The target is a bacterial protein from Pseudomonadota, annotated as lumazine-binding, and the sequence used here may be a single domain of it. The binding site is a helical surface bordered by loops and strands.

Target sequence: MSGTHNDPRFAAVIGVLGRYFDGLYLSDTAILREVFHPKAHYATATEGELLELDMERYFPIVDKRPSPASRGEARADRIVSIEFAGPVTALAKVQCAIGEKAFTDFLSLIFVDGRWQIIAKVFHYDIQQQG

The binder is a 118-residue nanobody, numbered sequentially along its chain rather than by an antibody scheme.

Starting design: EVQLQASGGGLVQPGGSLRLSCAASGITVSKYIMSWYRQAPGKQREVVATILTNGFTYYQDSVEGRFTISRDMAKNTVYLQMNSLKPEDTAVYFCNAVDPKNGEEFYWGQGTQVTVSS

Here is the predicted structure of the unmutated complex.
């Protein structure tokens, strides 16, 4: 984990990212609703076309799939970096795995309503190779 | 009143080990995001290790594999085991607690000096 640090805001963002990882690992949208802003966007072009969702479209996808936890998958969560722009804006690069897909997420976070919240999830995934 | 009392610093030679302790009162360490930060002279304070409420840990790249954060629920204490110490680990180390639900609620302990020098 690397990036520009100072005082307690760094630990607060790590906490939000940890809940984000928990929400994905458990496929638990109650947890994800804790860390995503209601107006957040989800976007990827990994498969060649833009897929863009608001939270009302994204969360049902999570609810419908079997969780990594139910499949007994090992956690592969990693925080690569956290960078701040002023007191209320952060960018986190993180990694995790769901099934055979290895995700790299660029998460934009804002501090509003007394807490850090993800306002954008833009990502790419690779298919994991057996090593 | 919330208090975080950091201790265990000292002078060690390169390659040595130290264990820092952060005894908490007024909060329960398992309900807070607990971290160790350090600040070297002339540098910004930086996070070194964090343990989340669910027990998962995250480390700064420069210390991963050498430092271990842990907690003892019975003693309400957080530890930082520092192995294979290097001169660049020289800093004042601070314990920190952040409310996972309220990013504006946080607490700092006093620093404890760690000096790695031959």
């Amino acid at each position: 984990m690397s990036g520009t640090h100072n005082d307690p805001r760094f630990a607060a963002v790590i906490g939000v990212l940890g809940r984000y990882f928990d929400g994905l690992y458990l496929s638990d949208t109650a947890i994800l609703r804790e860390v995503f802003h209601p107006k957040a966007h989800y976007a990827t072009a990994t498969e060649g076309e833009l897929l863009e969702l608001d939270m009302e479209r994204y969360f049902p996808i999570v609810d419908k799939r079997p969780s990594p936890a139910s499949r007994g998958e090992a956690r592969a969560d990693r925080i690569v970096s956290i960078e701040f722009a002023g007191p209320v804006t952060a960018l986190a690069k993180v990694q995790c795995a769901i099934g055979e897909k290895a995700f790299t997420d660029f998460l934009s976070l804002i501090f509003v309503d007394g807490r850090w919240q993800i306002i954008a999830k833009v990502f790419h995934y690779d298919i994991q190779q057996q090593g | 009143e919330v208090q975080l009392q950091a201790s265990g610093g000292g002078l060690v030679q390169p390659g040595g080990s130290l264990r820092l302790s952060c005894a908490a009162s007024g909060i329960t360490v398992s309900k807070y995001i607990m971290s160790w930060y350090r600040q070297a002279p002339g540098k910004q304070r930086e996070v070194v290790a964090t343990i989340l409420t669910n027990g998962f840990t995250y480390y700064q790249d420069s210390v991963e594999g050498r430092f271990t954060i842990s907690r003892d629920m019975a003693k309400n204490t957080v530890y930082l085991q520092m192995n294979s110490l290097k001169p660049e680990d020289t800093a004042v180390y601070f314990c920190n607690a952040v409310d996972p639900k309220n990013g504006e609620e946080f607490y700092w302990g006093q620093g404890t000096q760690v000096t790695v020098s031959s």

All structures and effects on binding described here come from computational prediction, not from laboratory measurement. Each design is built on, and compared with, the best one so far, called the current lead. Replacements always refer to the binder.

What does Y59M do? The binder's Y59, in CDR2, has no steady contact with the target.

Result: Predicted affinity decreases. The methionine only grazes the target's M1, and the contacts do not explain the loss.

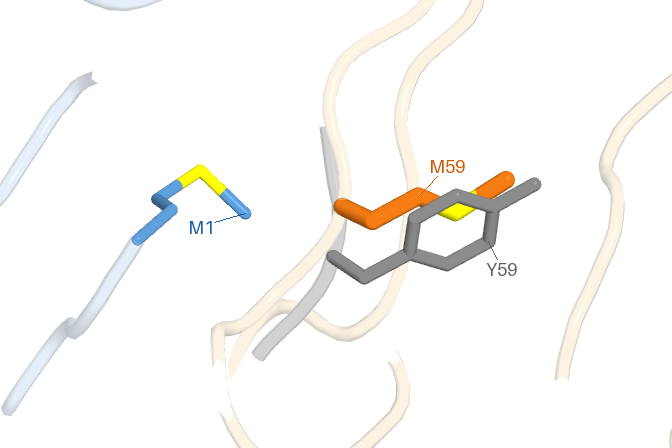
Y59M near the target's M1, with the old side chain in gray, the new one in orange and target residues in blue. Only one of the repeated predictions is pictured each time, with dashes for its possible hydrogen bonds; some don't hold up in repeat predictions, and the text doesn't count them.

How does Y58R fare? This neighboring CDR2 tyrosine packs against the target's I14, F21 and I79.

Result: Predicted affinity falls sharply, and the model finds no reliable binding position. A flexible, charged side chain is probably a poor match for three hydrophobic partners.

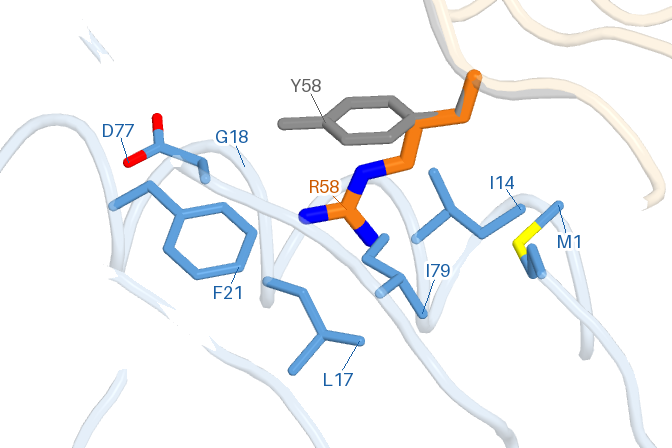
Y58R overlaid on the lead's pose, with target residues including I14, F21 and I79.

What about Y58L, which offers leucine to the same I14, F21 and I79 on the target?

Result: There is a large decrease in predicted affinity, again without a dependable pose. Being hydrophobic seems insufficient here, perhaps because leucine lacks the ring's reach and flat face.

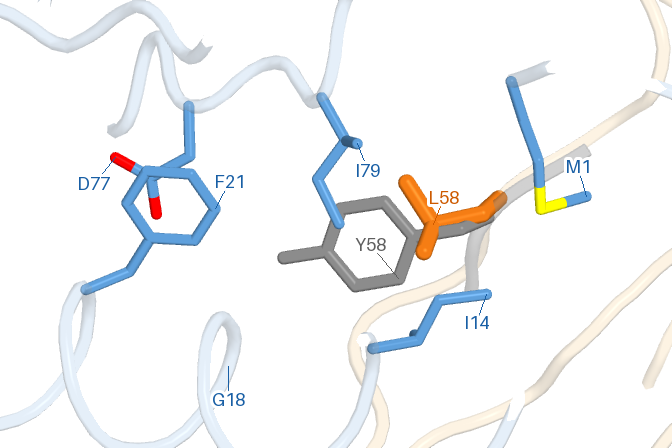
Y58L beside the target's I14, F21 and I79.

What happens when N54K and F106W come together? In CDR2, N54 hydrogen-bonds to the target's D22, while F106 in CDR3 rests on the target's P8.

Result: The pair lowers predicted affinity. Tryptophan still packs against P8, but lysine hardly reaches D22 despite their opposite charges. The lost hydrogen bond may matter, though neither replacement is tested alone.

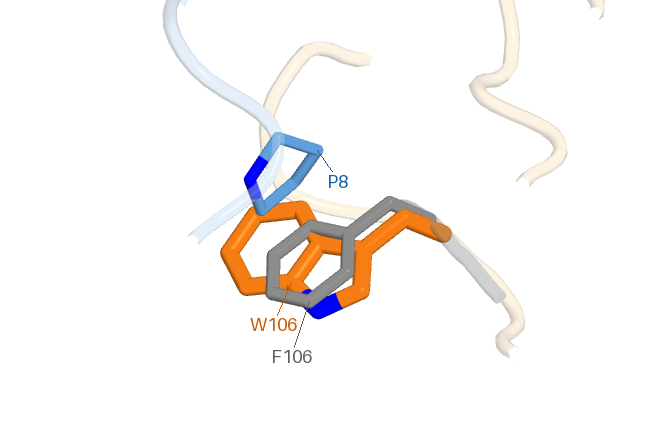
F106W next to the target's P8.

How does Y58H affect binding? It presents a different ring to the tyrosine's target partners, I14, F21 and I79.

Result: Predicted affinity drops steeply, and the placement of the binder becomes uncertain. Histidine is smaller and more polar than tyrosine. Together with arginine and leucine, it suggests that this patch needs a large, mostly nonpolar ring.

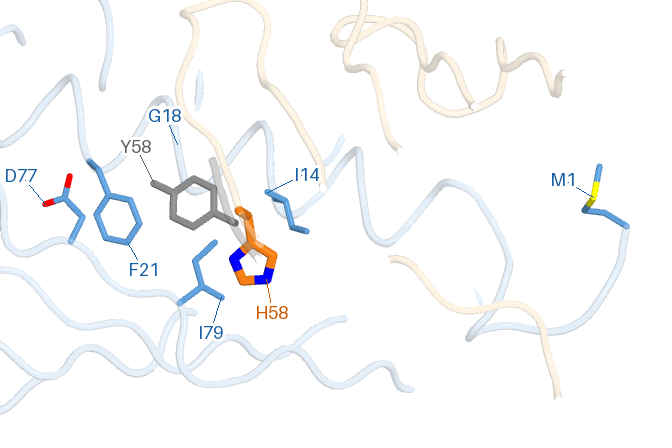
Y58H with the target's I14, F21 and I79 around it.

What comes of combining S35F and F106I? S35, in CDR1, just brushes the target's A11, and F106 lies against its P8.

Result: Predicted affinity decreases greatly, with no trustworthy pose. Phenylalanine may be too bulky for the serine's space, and isoleucine gives up a ring that could suit proline. Either or both could be responsible.

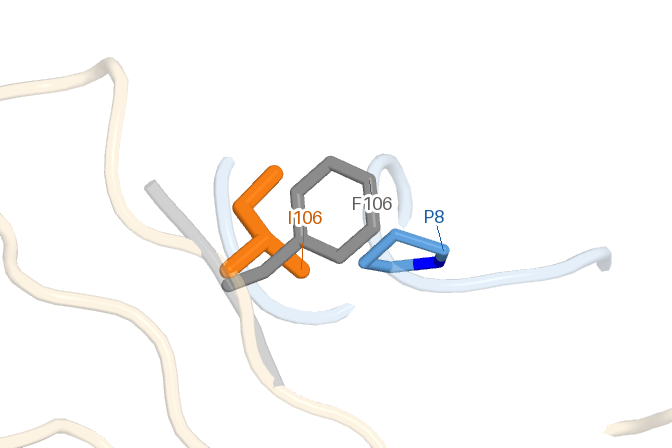
F106I superimposed on the lead's pose, near the target's P8.

What does G103Q change? This CDR3 glycine forms a backbone-to-backbone hydrogen bond with the target's G114.

Result: Predicted affinity increases, and this design becomes the current lead. Glutamine keeps the G114 bond, packs against the target's A12 and R115, and adds a hydrogen bond to the backbone of its W116. A slender side chain with a polar tip seems to use space that glycine leaves empty. That apparently outweighs two losses: the bond from binder Y37 to the target's D7 backbone, and the packing of binder V98 on A12.

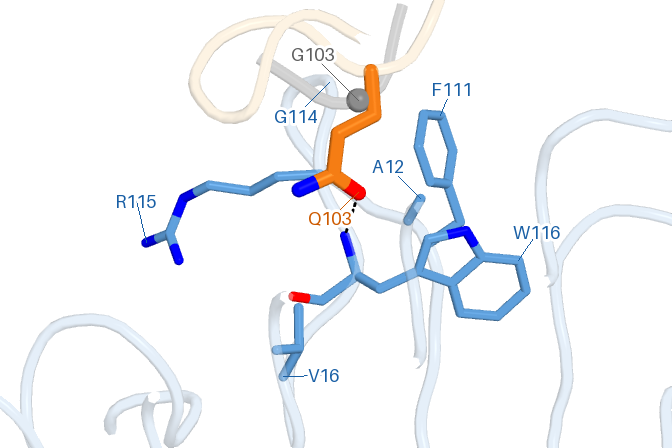
G103Q among the target's A12, G114, R115 and W116.

What is the effect of F56W? In the current lead, this CDR2 phenylalanine makes only glancing contact with the target's D22 and R75.

Result: Predicted affinity rises, so F56W is carried forward. Tryptophan packs against the target's G18 and F21, and the binder's L52 now meets G18 too. Glycine leaves the helix surface exposed, and the broader ring probably covers it better.

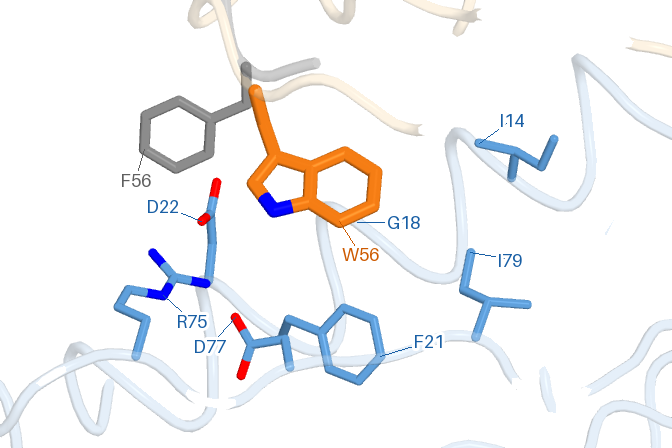
F56W with target residues including G18, F21, D22 and R75.

How does Q103W compare? The glutamine touches the target's A12 and R115 and hydrogen-bonds to the backbones of G114 and W116.

Result: A large decrease in predicted affinity follows, and no convincing pose emerges. A spot that accepts glutamine may be too narrow for a rigid double ring, which also lacks the amide tip.

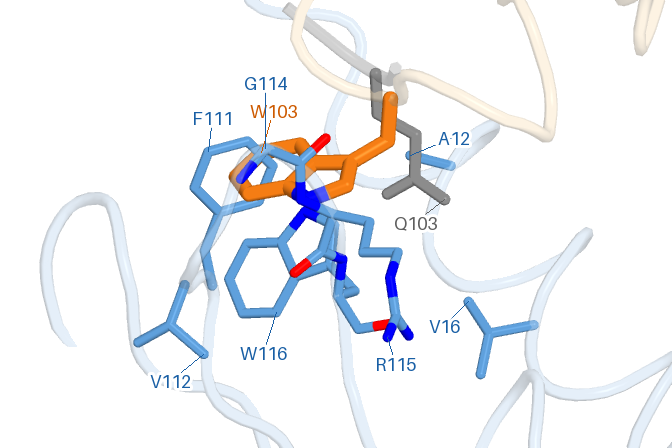
Q103W laid over the lead's pose, by the target's A12, G114, R115 and W116.

What do Y58F and N96F do as a pair? Y58 now packs against the target's I14 and I79, while N96 in CDR3 lightly touches its P8 and A11.

Result: Predicted affinity goes down. F58 contacts the target's I14, G18, F21 and I79, and F96 settles against P8 and A11. Elsewhere, binder Y37 bonds to the target's D7 backbone and binder R45 engages N6, while L52 loses G15 and W108 loses its bond to the N6 backbone. More contacts evidently need not mean a better predicted fit. The missing hydroxyl at 58 or the added bulk at 96 could be the cause.

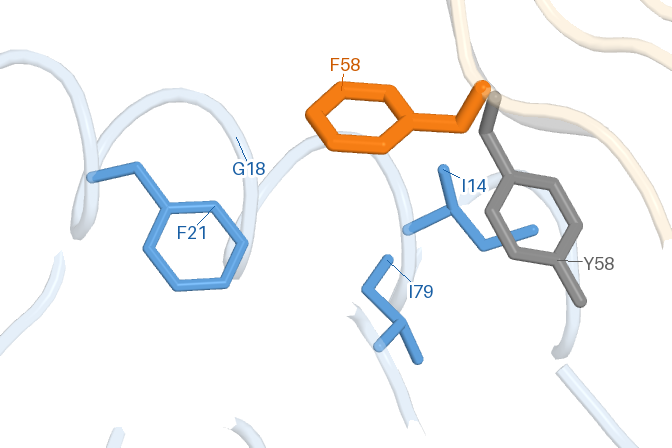
Y58F against the target's I14, G18, F21 and I79.

How do T50S and L52M work out? Both sit in CDR2, with T50 on the target's I14 and L52 on its G15 and G18.

Result: Predicted affinity decreases substantially. Serine only skims the target's A11 and I14, and methionine lies on I14 and G15 instead of reaching G18. Losing threonine's methyl group and adding a more flexible chain may both loosen the fit, but their effects cannot be separated.

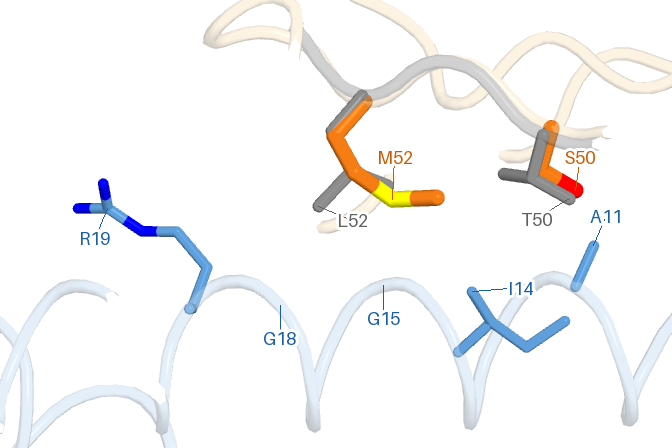
T50S and L52M alongside the target's A11, I14, G15 and G18.

What does F106Y do? It adds a hydroxyl to the ring that rests on the target's P8.

Result: Predicted affinity increases, making this the current lead. Tyrosine packs against the same proline, so the contacts do not account for the gain. The hydroxyl may suit the polar surroundings of this loop while preserving the ring's size.

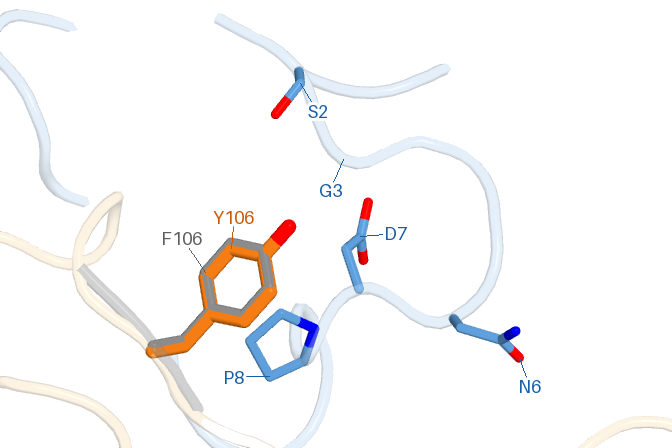
F106Y near the target's N6, D7 and P8.

What happens with E104L? This CDR3 glutamate packs against the target's F111.

Result: Predicted affinity is essentially unchanged, and the lead keeps its glutamate. Leucine contacts the target's F111 and G114, and binder Y37 picks up P8. Either side chain can offer carbon atoms to F111, so the charge seems to matter little.

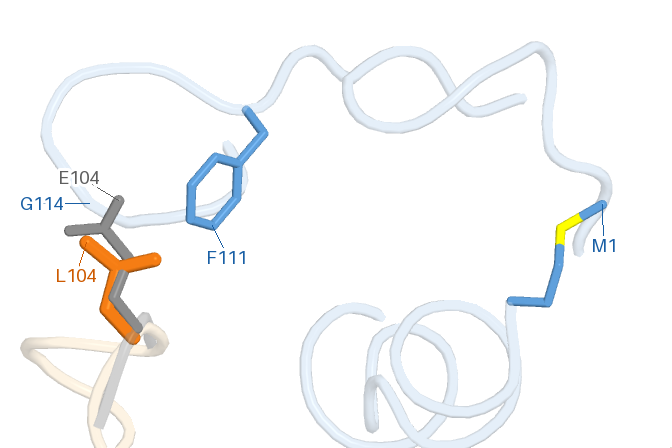
E104L beside the target's F111 and G114.

How does S35D fare? The serine has only a faint contact with the target's A11.

Result: Predicted affinity falls a long way, and the model cannot place the binder with confidence. Burying a charge beside alanine is probably costly. The earlier design containing S35F is also consistent with a tight space that favors a small, neutral residue.

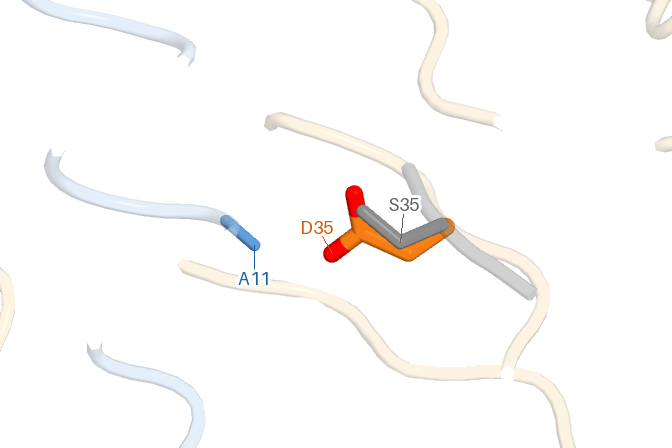
S35D close to the target's A11.

What do L52I and V98I do together? L52 lies on the target's G15 and G18, and V98 in CDR3 is in marginal contact with its P8, A11 and A12.

Result: The pair increases predicted affinity and is kept. I52 packs against the target's G18 and R19, and I98 properly meets P8, A11 and A12. Binder W56 gains packing on I14 and a hydrogen bond to D77, and Y37 gains P8. Meanwhile, binder I33, V47 and Q103 lose their packing on A11, F10 and A12, respectively. These small changes of shape probably reseat the binder more snugly, though neither can take the credit alone.

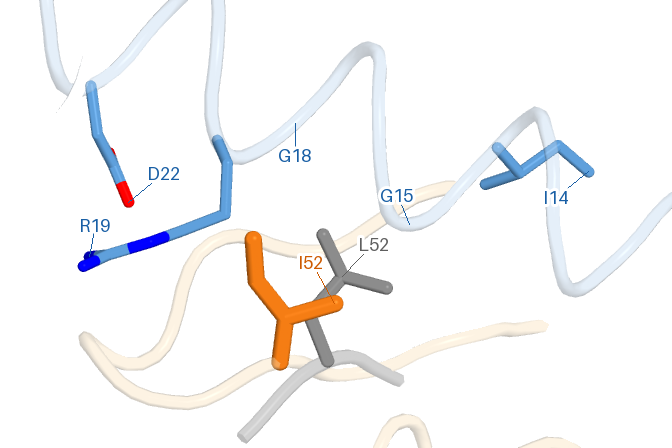
L52I along the target's I14, G15, G18, R19 and D22.

This is the best design overall, carrying L52I, F56W, V98I, G103Q and F106Y. Its modelled interface is confident, and its predicted affinity is far higher than that of the starting design.

Final design: EVQLQASGGGLVQPGGSLRLSCAASGITVSKYIMSWYRQAPGKQREVVATIITNGWTYYQDSVEGRFTISRDMAKNTVYLQMNSLKPEDTAVYFCNAIDPKNQEEYYWGQGTQVTVSS

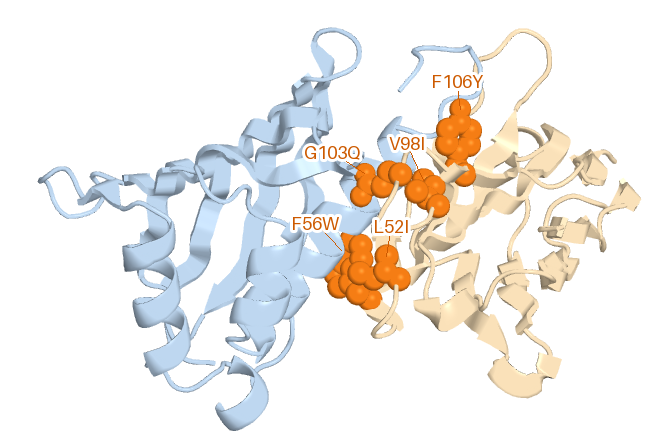
The whole final complex, with the target in pale blue, the binder in pale orange and the side chains that differ from the start as orange spheres.

So what does this target want from a binder? The predictions favor large aromatic side chains over its I14, G18, F21 and I79, supplied by binder W56 and Y58, with W56 also bonding to the target's D77. They favor branched side chains along the helix: T50, and the jointly introduced I52 and I98. Around the target's P8, they prefer tyrosine at binder position 106, accompanied by framework residues Y37 and W108. At position 103, glutamine can reach the backbone of the target's W116 while keeping the bond to G114. Position 104 accepts either glutamate or leucine.

The predictions argue against arginine, leucine or histidine at 58, tryptophan at 103, aspartate at 35 and methionine at 59. Bulk at 35 or 96, lysine at 54, phenylalanine at 58, tryptophan or isoleucine at 106, and T50S with L52M also deserve caution, although these appear only in paired replacements.